# Interface mutations in a minibinder against an LprI family protein

The target was a lysozyme inhibitor LprI family protein from *Rosenbergiella collisarenosi*.

Target sequence: MSHTDGYLGYLSCTEKVYQHSEHLLSVSLIDYRNKIEALGDRETVKFFNQNQQDWLNYRDSTCRYLSSSAIKGSDAYTHLYQLCILTENYNRIDFLNRPIPIS

Starting binder sequence: MTEKEKQQLLQSVKVIKNLLTIDSSEEGKDLGITFVEGLSEFISDEELKDALKKMLEKLKEAVANNDDEEIDKLIEEFEKKVKES

Predicted complex (target, then binder):
């Protein structure tokens, strides 16, 4: 009984962290893109937009793969997927906090 | 504990690191403490559970004091204990 309560609490905490990471990523992305655009170099903007799309594809495919040990639609699948996504989000946030490339 | 359980716990340690070190916001710190609390009630290994609860007590103090070096040390110490278990 108490074990079930601990698991549900842990799932809930994970979901809150996941949602927070999505928000922080969105803010970090906007800030980073604004800095890139301020350079006035359209080619750099194009390269970044492609990099961001490739990262999104990488994140989604990676987390689908790493979560595949659980049955899709189950609480276990959701938990593993959210842990993977939020971790990748923070890796990307860390990247977006670095100085932009300047020449 | 199984290798699979060990890897899942190490993933949770990474979440704690992200919230308390990379995020650095007040919300991130609050979520980090809450996440450690949730994890401590979930862990079945009694030795690791006790270690995590002891870390939680010290972590609350370190966060309140904005002692980022102590936060890093506490998380690294627990991570090592998990890897060695």
């Amino acid at each position: 009984m108490s074990h079930t309560d601990g698991y549900l609490g842990y799932l809930s905490c994970t979901e809150k962290v996941y949602q927070h990471s999505e928000h922080l990523l969105s803010v970090s992305l906007i800030d980073y893109r604004n800095k890139i655009e301020a350079l006035g170099d359209r080619e750099t903007v194009k390269f970044f937009n492609q990099n961001q799309q490739d990262w999104l594809n990488y994140r989604d495919s990676t987390c689908r793969y790493l979560s595949s040990s659980a049955i899709k639609g189950s609480d276990a699948y959701t938990h593993l997927y959210q842990l993977c996504i939020l971790t990748e989000n923070y890796n990307r946030i860390d990247f977006l906090n670095r100085p932009i490339p300047i020449s | 504990m199984t290798e699979k359980e060990k890897q899942q716990l190490l993933q949770s340690v990474k979440v704690i690191k992200n919230l308390l070190t990379i995020d650095s916001s007040e919300e991130g710190k609050d979520l980090g403490i809450t996440f450690v609390e949730g994890l401590s009630e979930f862990i079945s290994d009694e030795e690791l559970k006790d270690a995590l609860k002891k870390m939680l007590e010290k972590l609350k103090e370190a966060v309140a004091n904005n002692d980022d070096e102590e936060i890093d040390k506490l998380i690294e110490e627990f991570e090592k204990k998990v890897k060695e278990s």

Nothing reported here was measured; every structure and every effect on binding was predicted.

## Binder residues facing target Y10 and Y90, and a loop

The first step made the mutation L39I in the binder's second helix, and predicted binding was reduced. Isoleucine lay against target Y10 as leucine had, while binder Q11 lost a hydrogen bond to the backbone of target L83. These contacts did not clearly explain the result, although isoleucine's branch near the backbone may have suited the helix less well.

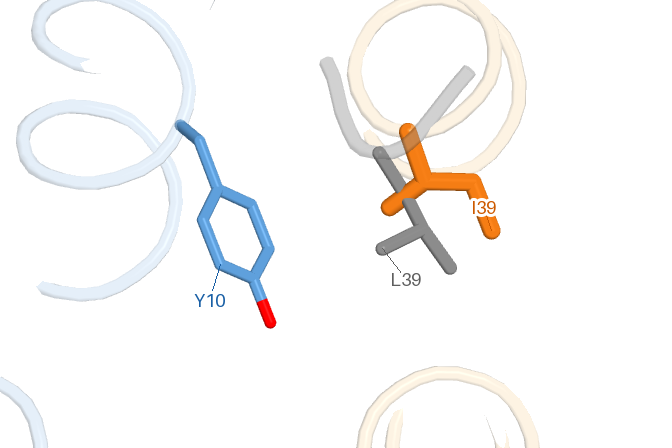
Binder mutation L39I beside target Y10, with the old side chain in gray, the new one in orange and target residues in blue. Dashes in these pictures mark polar contacts in a single prediction; some don't hold up in repeat predictions, and the text doesn't count them.

I22T, in the first helix, left predicted binding essentially unchanged. Isoleucine had rested on target Y90 and D94, which the smaller threonine only grazed, and binder T34 gained contact with target C13. Close packing at position 22 therefore seemed dispensable.

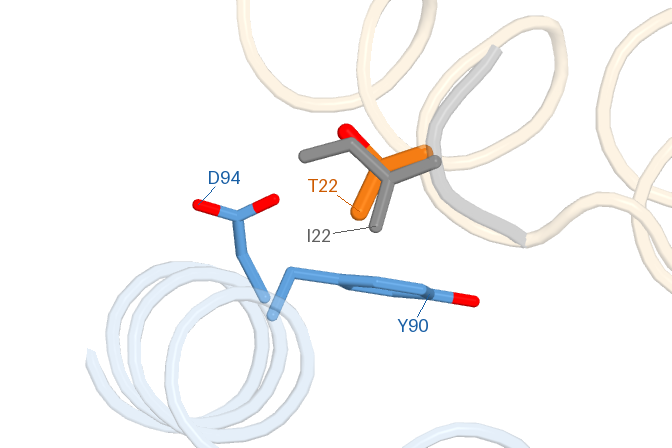
Binder mutation I22T with target Y90 and D94.

Predicted binding was about the same after the loop mutation S44E. Neither serine nor glutamate held a lasting contact with the target, and binder I22 drew away from target D94 at no apparent cost. The starting design remained the template, the sequence on which the next step was built.

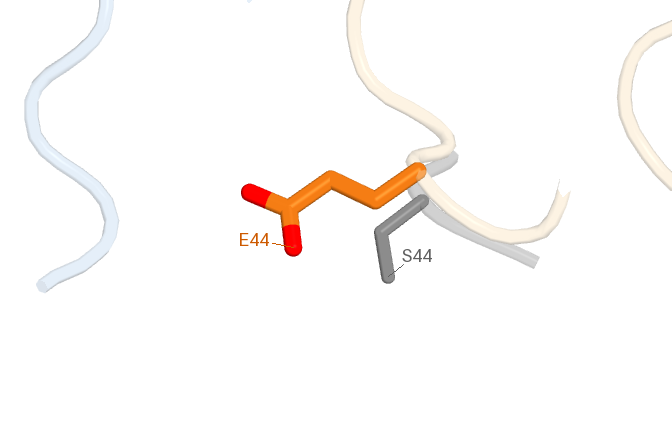
Binder mutation S44E, with no target residue near enough to be drawn.

## Along the binder's first and second helices

The fourth step combined Q8H in the first helix with T34E in the second, and it improved predicted binding. Glutamine had merely brushed target L80, whereas histidine hydrogen-bonded to target Y10 and packed against both Y10 and H79. Glutamate settled onto target C13, which threonine had hardly reached, and formed a salt bridge with target K16. Binder L31 also met that lysine, while binder I22 lost target D94. Either ring packing or charge pairing could have helped, and both mutations entered the template.

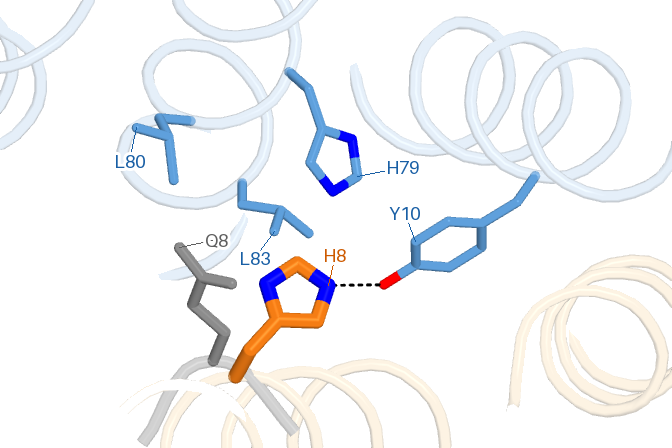
Binder mutation Q8H among target Y10, H79, L80 and L83.

With G28L, in the second helix, predicted binding was greatly reduced. Leucine pressed on target H20, which glycine had scarcely touched. Farther away, binder H8 lost its packing on target Y10 and H79, and binder S12 lost its hydrogen bond to the same tyrosine. The added bulk may have shifted the binder on the target surface.

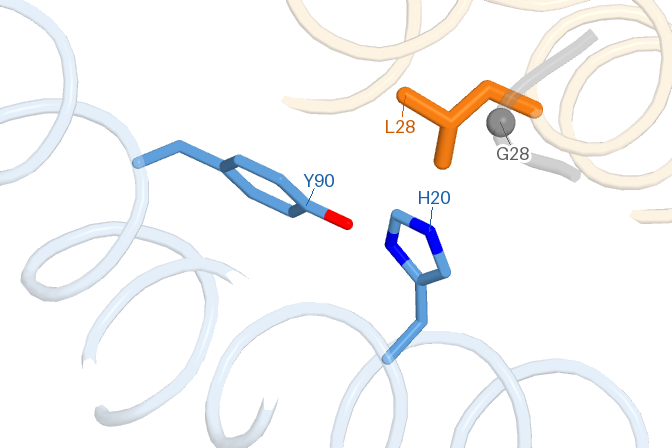
Binder mutation G28L with target H20 and Y90.

Shortening a first-helix side chain through N18S improved predicted binding. Serine lay against target Y90 just as asparagine had, but binder I22 regained target D94 and binder F35 reached target L83. A smaller residue plausibly let the neighbouring surfaces sit closer together. The mutation was carried forward.

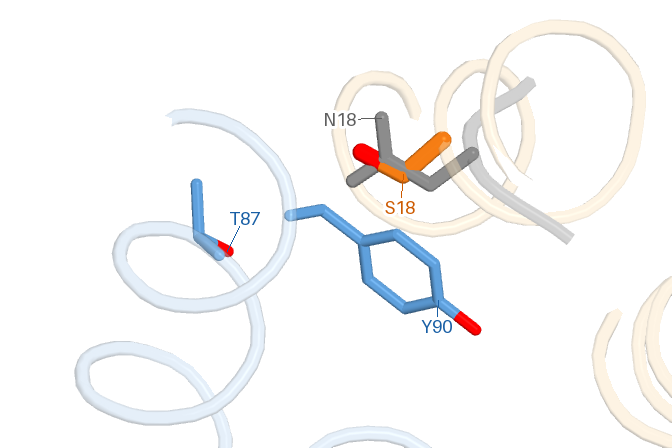
Binder mutation N18S near target T87 and Y90.

The next step introduced G38S in the second helix, and predicted binding was improved. Glycine had made only glancing contact with target G6 and Y10, whereas serine packed against the tyrosine. It probably filled a small gap, and replacing a flexible glycine may also have steadied the helix. G38S joined the template.

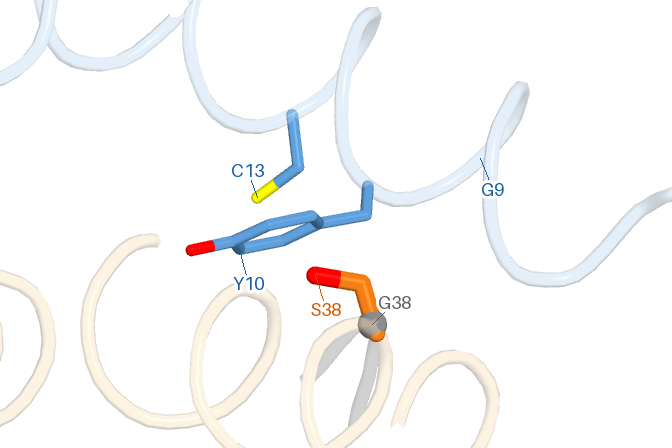
Binder mutation G38S with target G9, Y10 and C13.

## Polar contacts and the surface around target K16 and H20

Together, D23K in the loop after the first helix and E34L in the second helix sharply reduced predicted binding. Aspartate had hydrogen-bonded to target H20 and Y90 and packed against L24 and Y90, but lysine found no stable partner. Leucine gave up the salt bridge to target K16 and only skimmed C13. Elsewhere, binder I22 and L31 lost packing, and new contacts, including a hydrogen bond from binder S25 to target H20, did not compensate. Removing the acidic groups was a likely cause, though their shares could not be separated.

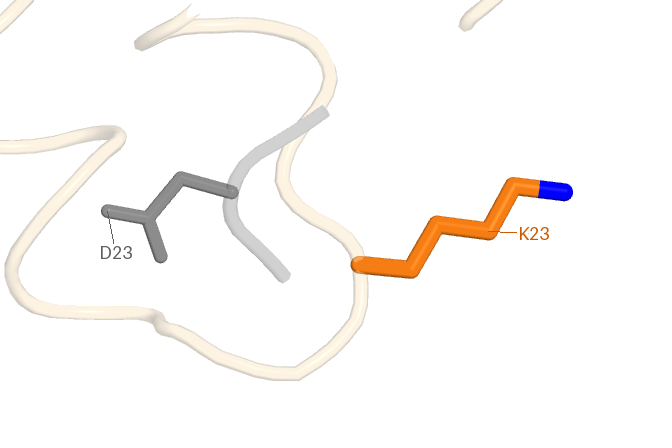
Binder mutation D23K, with the old binder superimposed on the new pose and no target residue close enough to be drawn.

S12L and S18R were then made together in the first helix, with a large reduction in predicted binding. Leucine exchanged serine's hydrogen bond to target Y10 for packing on Y10 and L83. Arginine kept contact with target Y90 and added a hydrogen bond to N91. Meanwhile, binder H8 lost its hold on target Y10, and binder Q11 its bond to the target L83 backbone. One or both of the larger side chains may have crowded the interface.

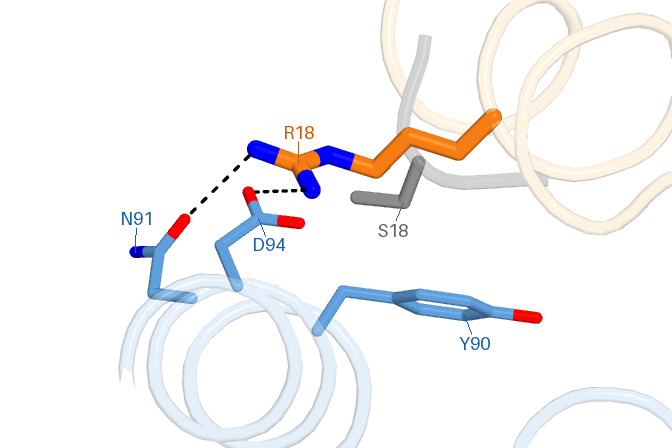
Binder mutation S18R with target Y90, N91 and D94.

The second-helix mutation E27T made no appreciable difference to predicted binding, and the template was kept. Threonine leaned on target H20 as glutamate had, suggesting that this contact did not need a negative charge.

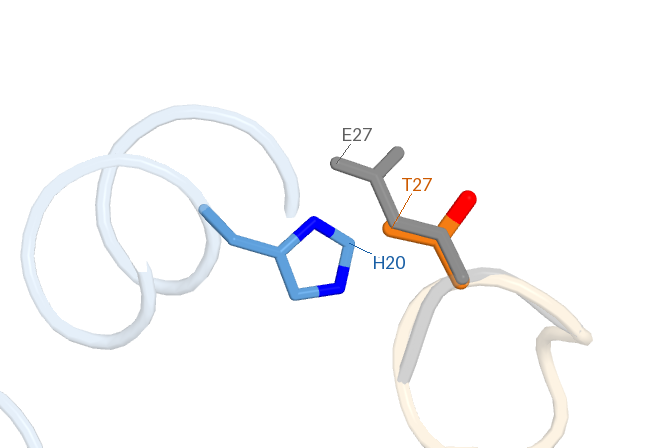
Binder mutation E27T beside target H20.

Predicted binding was reduced by E34P, farther along the same helix. Proline could not pair with target K16 and made little contact with C13. Binder S38 gained packing on that cysteine, while binder H8 lost its packing on target Y10. The result was consistent with a useful salt bridge, but proline also lacks the backbone amide hydrogen used in helical bonding and may have disturbed the helix.

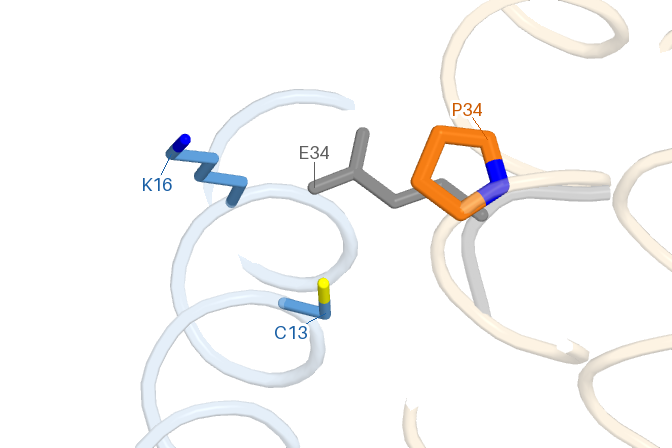
Binder mutation E34P with target C13 and K16.

After E27D, predicted binding stayed roughly where it had been. Aspartate preserved the charge but, being shorter, almost lost touch with target H20. Together with the threonine variant, this implied that neither charge nor reach was critical here. The template retained glutamate.

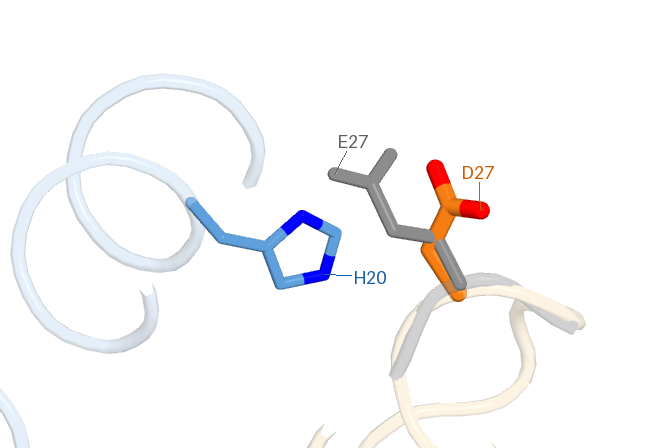
Binder mutation E27D beside target H20.

## The surface around target Y10 and L83

Placing an aromatic ring in the second helix with S38F reduced predicted binding. Serine had packed on target Y10 alone, while phenylalanine spread across G9, Y10 and C13. Since serine had fared better than both glycine and phenylalanine, the space against this target helix appeared to suit a small side chain, and broader contact was no advantage in itself.

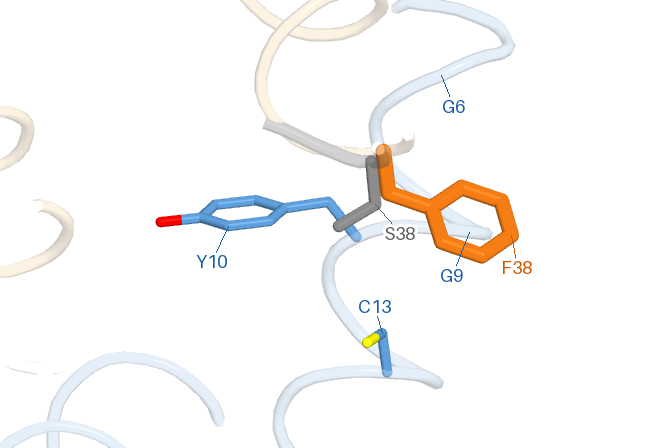
Binder mutation S38F among target G6, G9, Y10 and C13.

Q11L, in the first helix, left predicted binding effectively unchanged and was not retained. Leucine maintained the packing on target L83 but could not reproduce glutamine's hydrogen bonds to that residue's backbone and to target T87. Binder H8 also stopped packing on target Y10, as did binder D23 on target L24. Hydrophobic contact between the leucines may have offset these losses, or the lost contacts may have contributed little.

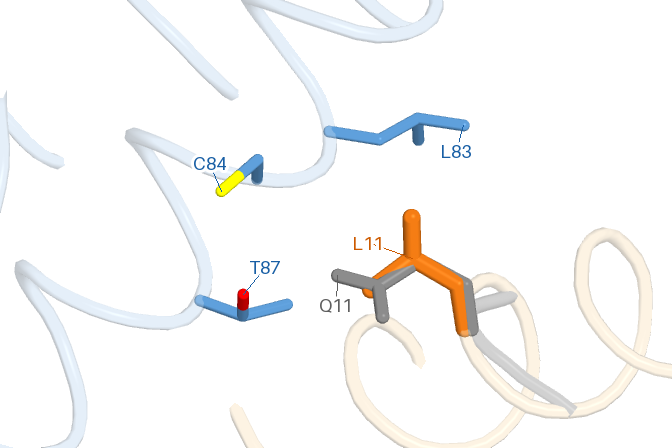
Binder mutation Q11L with target L83, C84 and T87.

When F42H was introduced in the second helix, predicted binding remained comparable to that of the template. Histidine lay against target Y7 and Y10 as phenylalanine had, so either flat ring seemed adequate. Binder H8 traded its contacts with target Y10 for packing on L80, binder V15 gained target L83, and binder D23 lost target L24. The template stayed as it was.

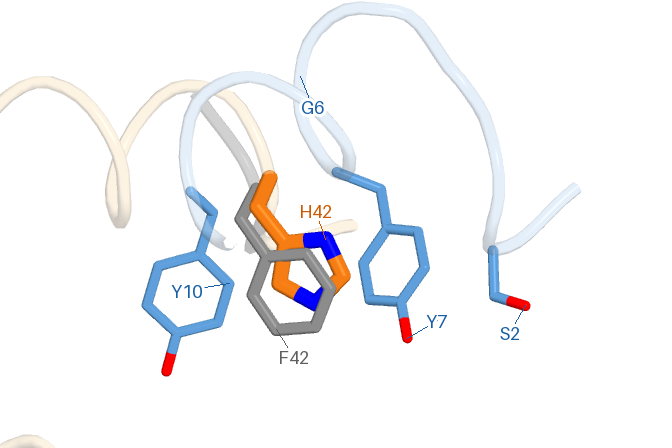
Binder mutation F42H near target S2, G6, Y7 and Y10.

Pairing K14Q in the first helix with F35Y in the second produced no clear change in predicted binding. Glutamine lost the contact that lysine had made with target T87. Tyrosine still packed on target Y10 and C13 and added a hydrogen bond to Y10, but gave up T14 and L83. Binder S38 gained target C13, and binder Q11 lost its bond to the target L83 backbone. Gains and losses may have cancelled, and neither mutation was adopted.

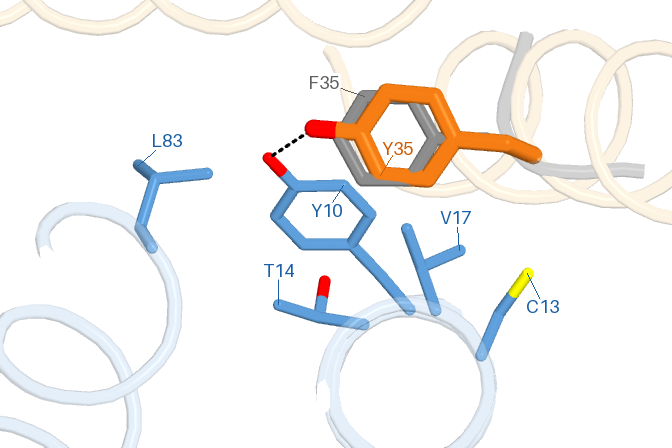
Binder mutation F35Y with target Y10, C13, T14, V17 and L83.

## The interface as a whole

The best design carried Q8H, N18S, T34E and G38S. Its predicted binding was greatly improved over that of the starting design, and its interface was modelled with confidence.

Final binder sequence: MTEKEKQHLLQSVKVIKSLLTIDSSEEGKDLGIEFVESLSEFISDEELKDALKKMLEKLKEAVANNDDEEIDKLIEEFEKKVKES

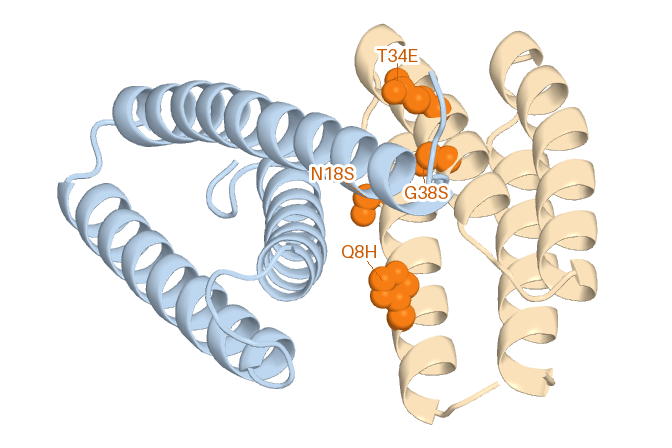
The whole final complex, with the target in pale blue, the binder in pale orange and the side chains that differ from the start as orange spheres.

The predictions favored a binder that surrounded the target's Y10 and Y90. Target Y10 received hydrogen bonds from binder H8 and S12 and packing from H8, F35, S38, L39 and F42. Target Y90 was met by binder S18, L19, I22 and D23, the last also bonding to target H20. Binder V15 and L31 added hydrophobic contact with target L86 and V17, respectively.

The clearest predicted preferences on the binder were for serine at positions 18 and 38 and for leucine over isoleucine at 39. Histidine at 8 and glutamate at 34, opposite target K16, were favored as a pair. Keeping binder D23 and S12 appeared prudent, although each was altered only alongside another residue. Positions 11, 22, 27, 42 and 44 tolerated the replacements tried, as did 14 and 35 together.

The predictions argued against bulky side chains at binder positions 28 and 38, proline at 34, enlarging 12 and 18 together, and removing both acidic groups at 23 and 34. Overall, they favored small side chains where the helices approached the target closely, with polar groups placed to meet its tyrosines, H20 and K16.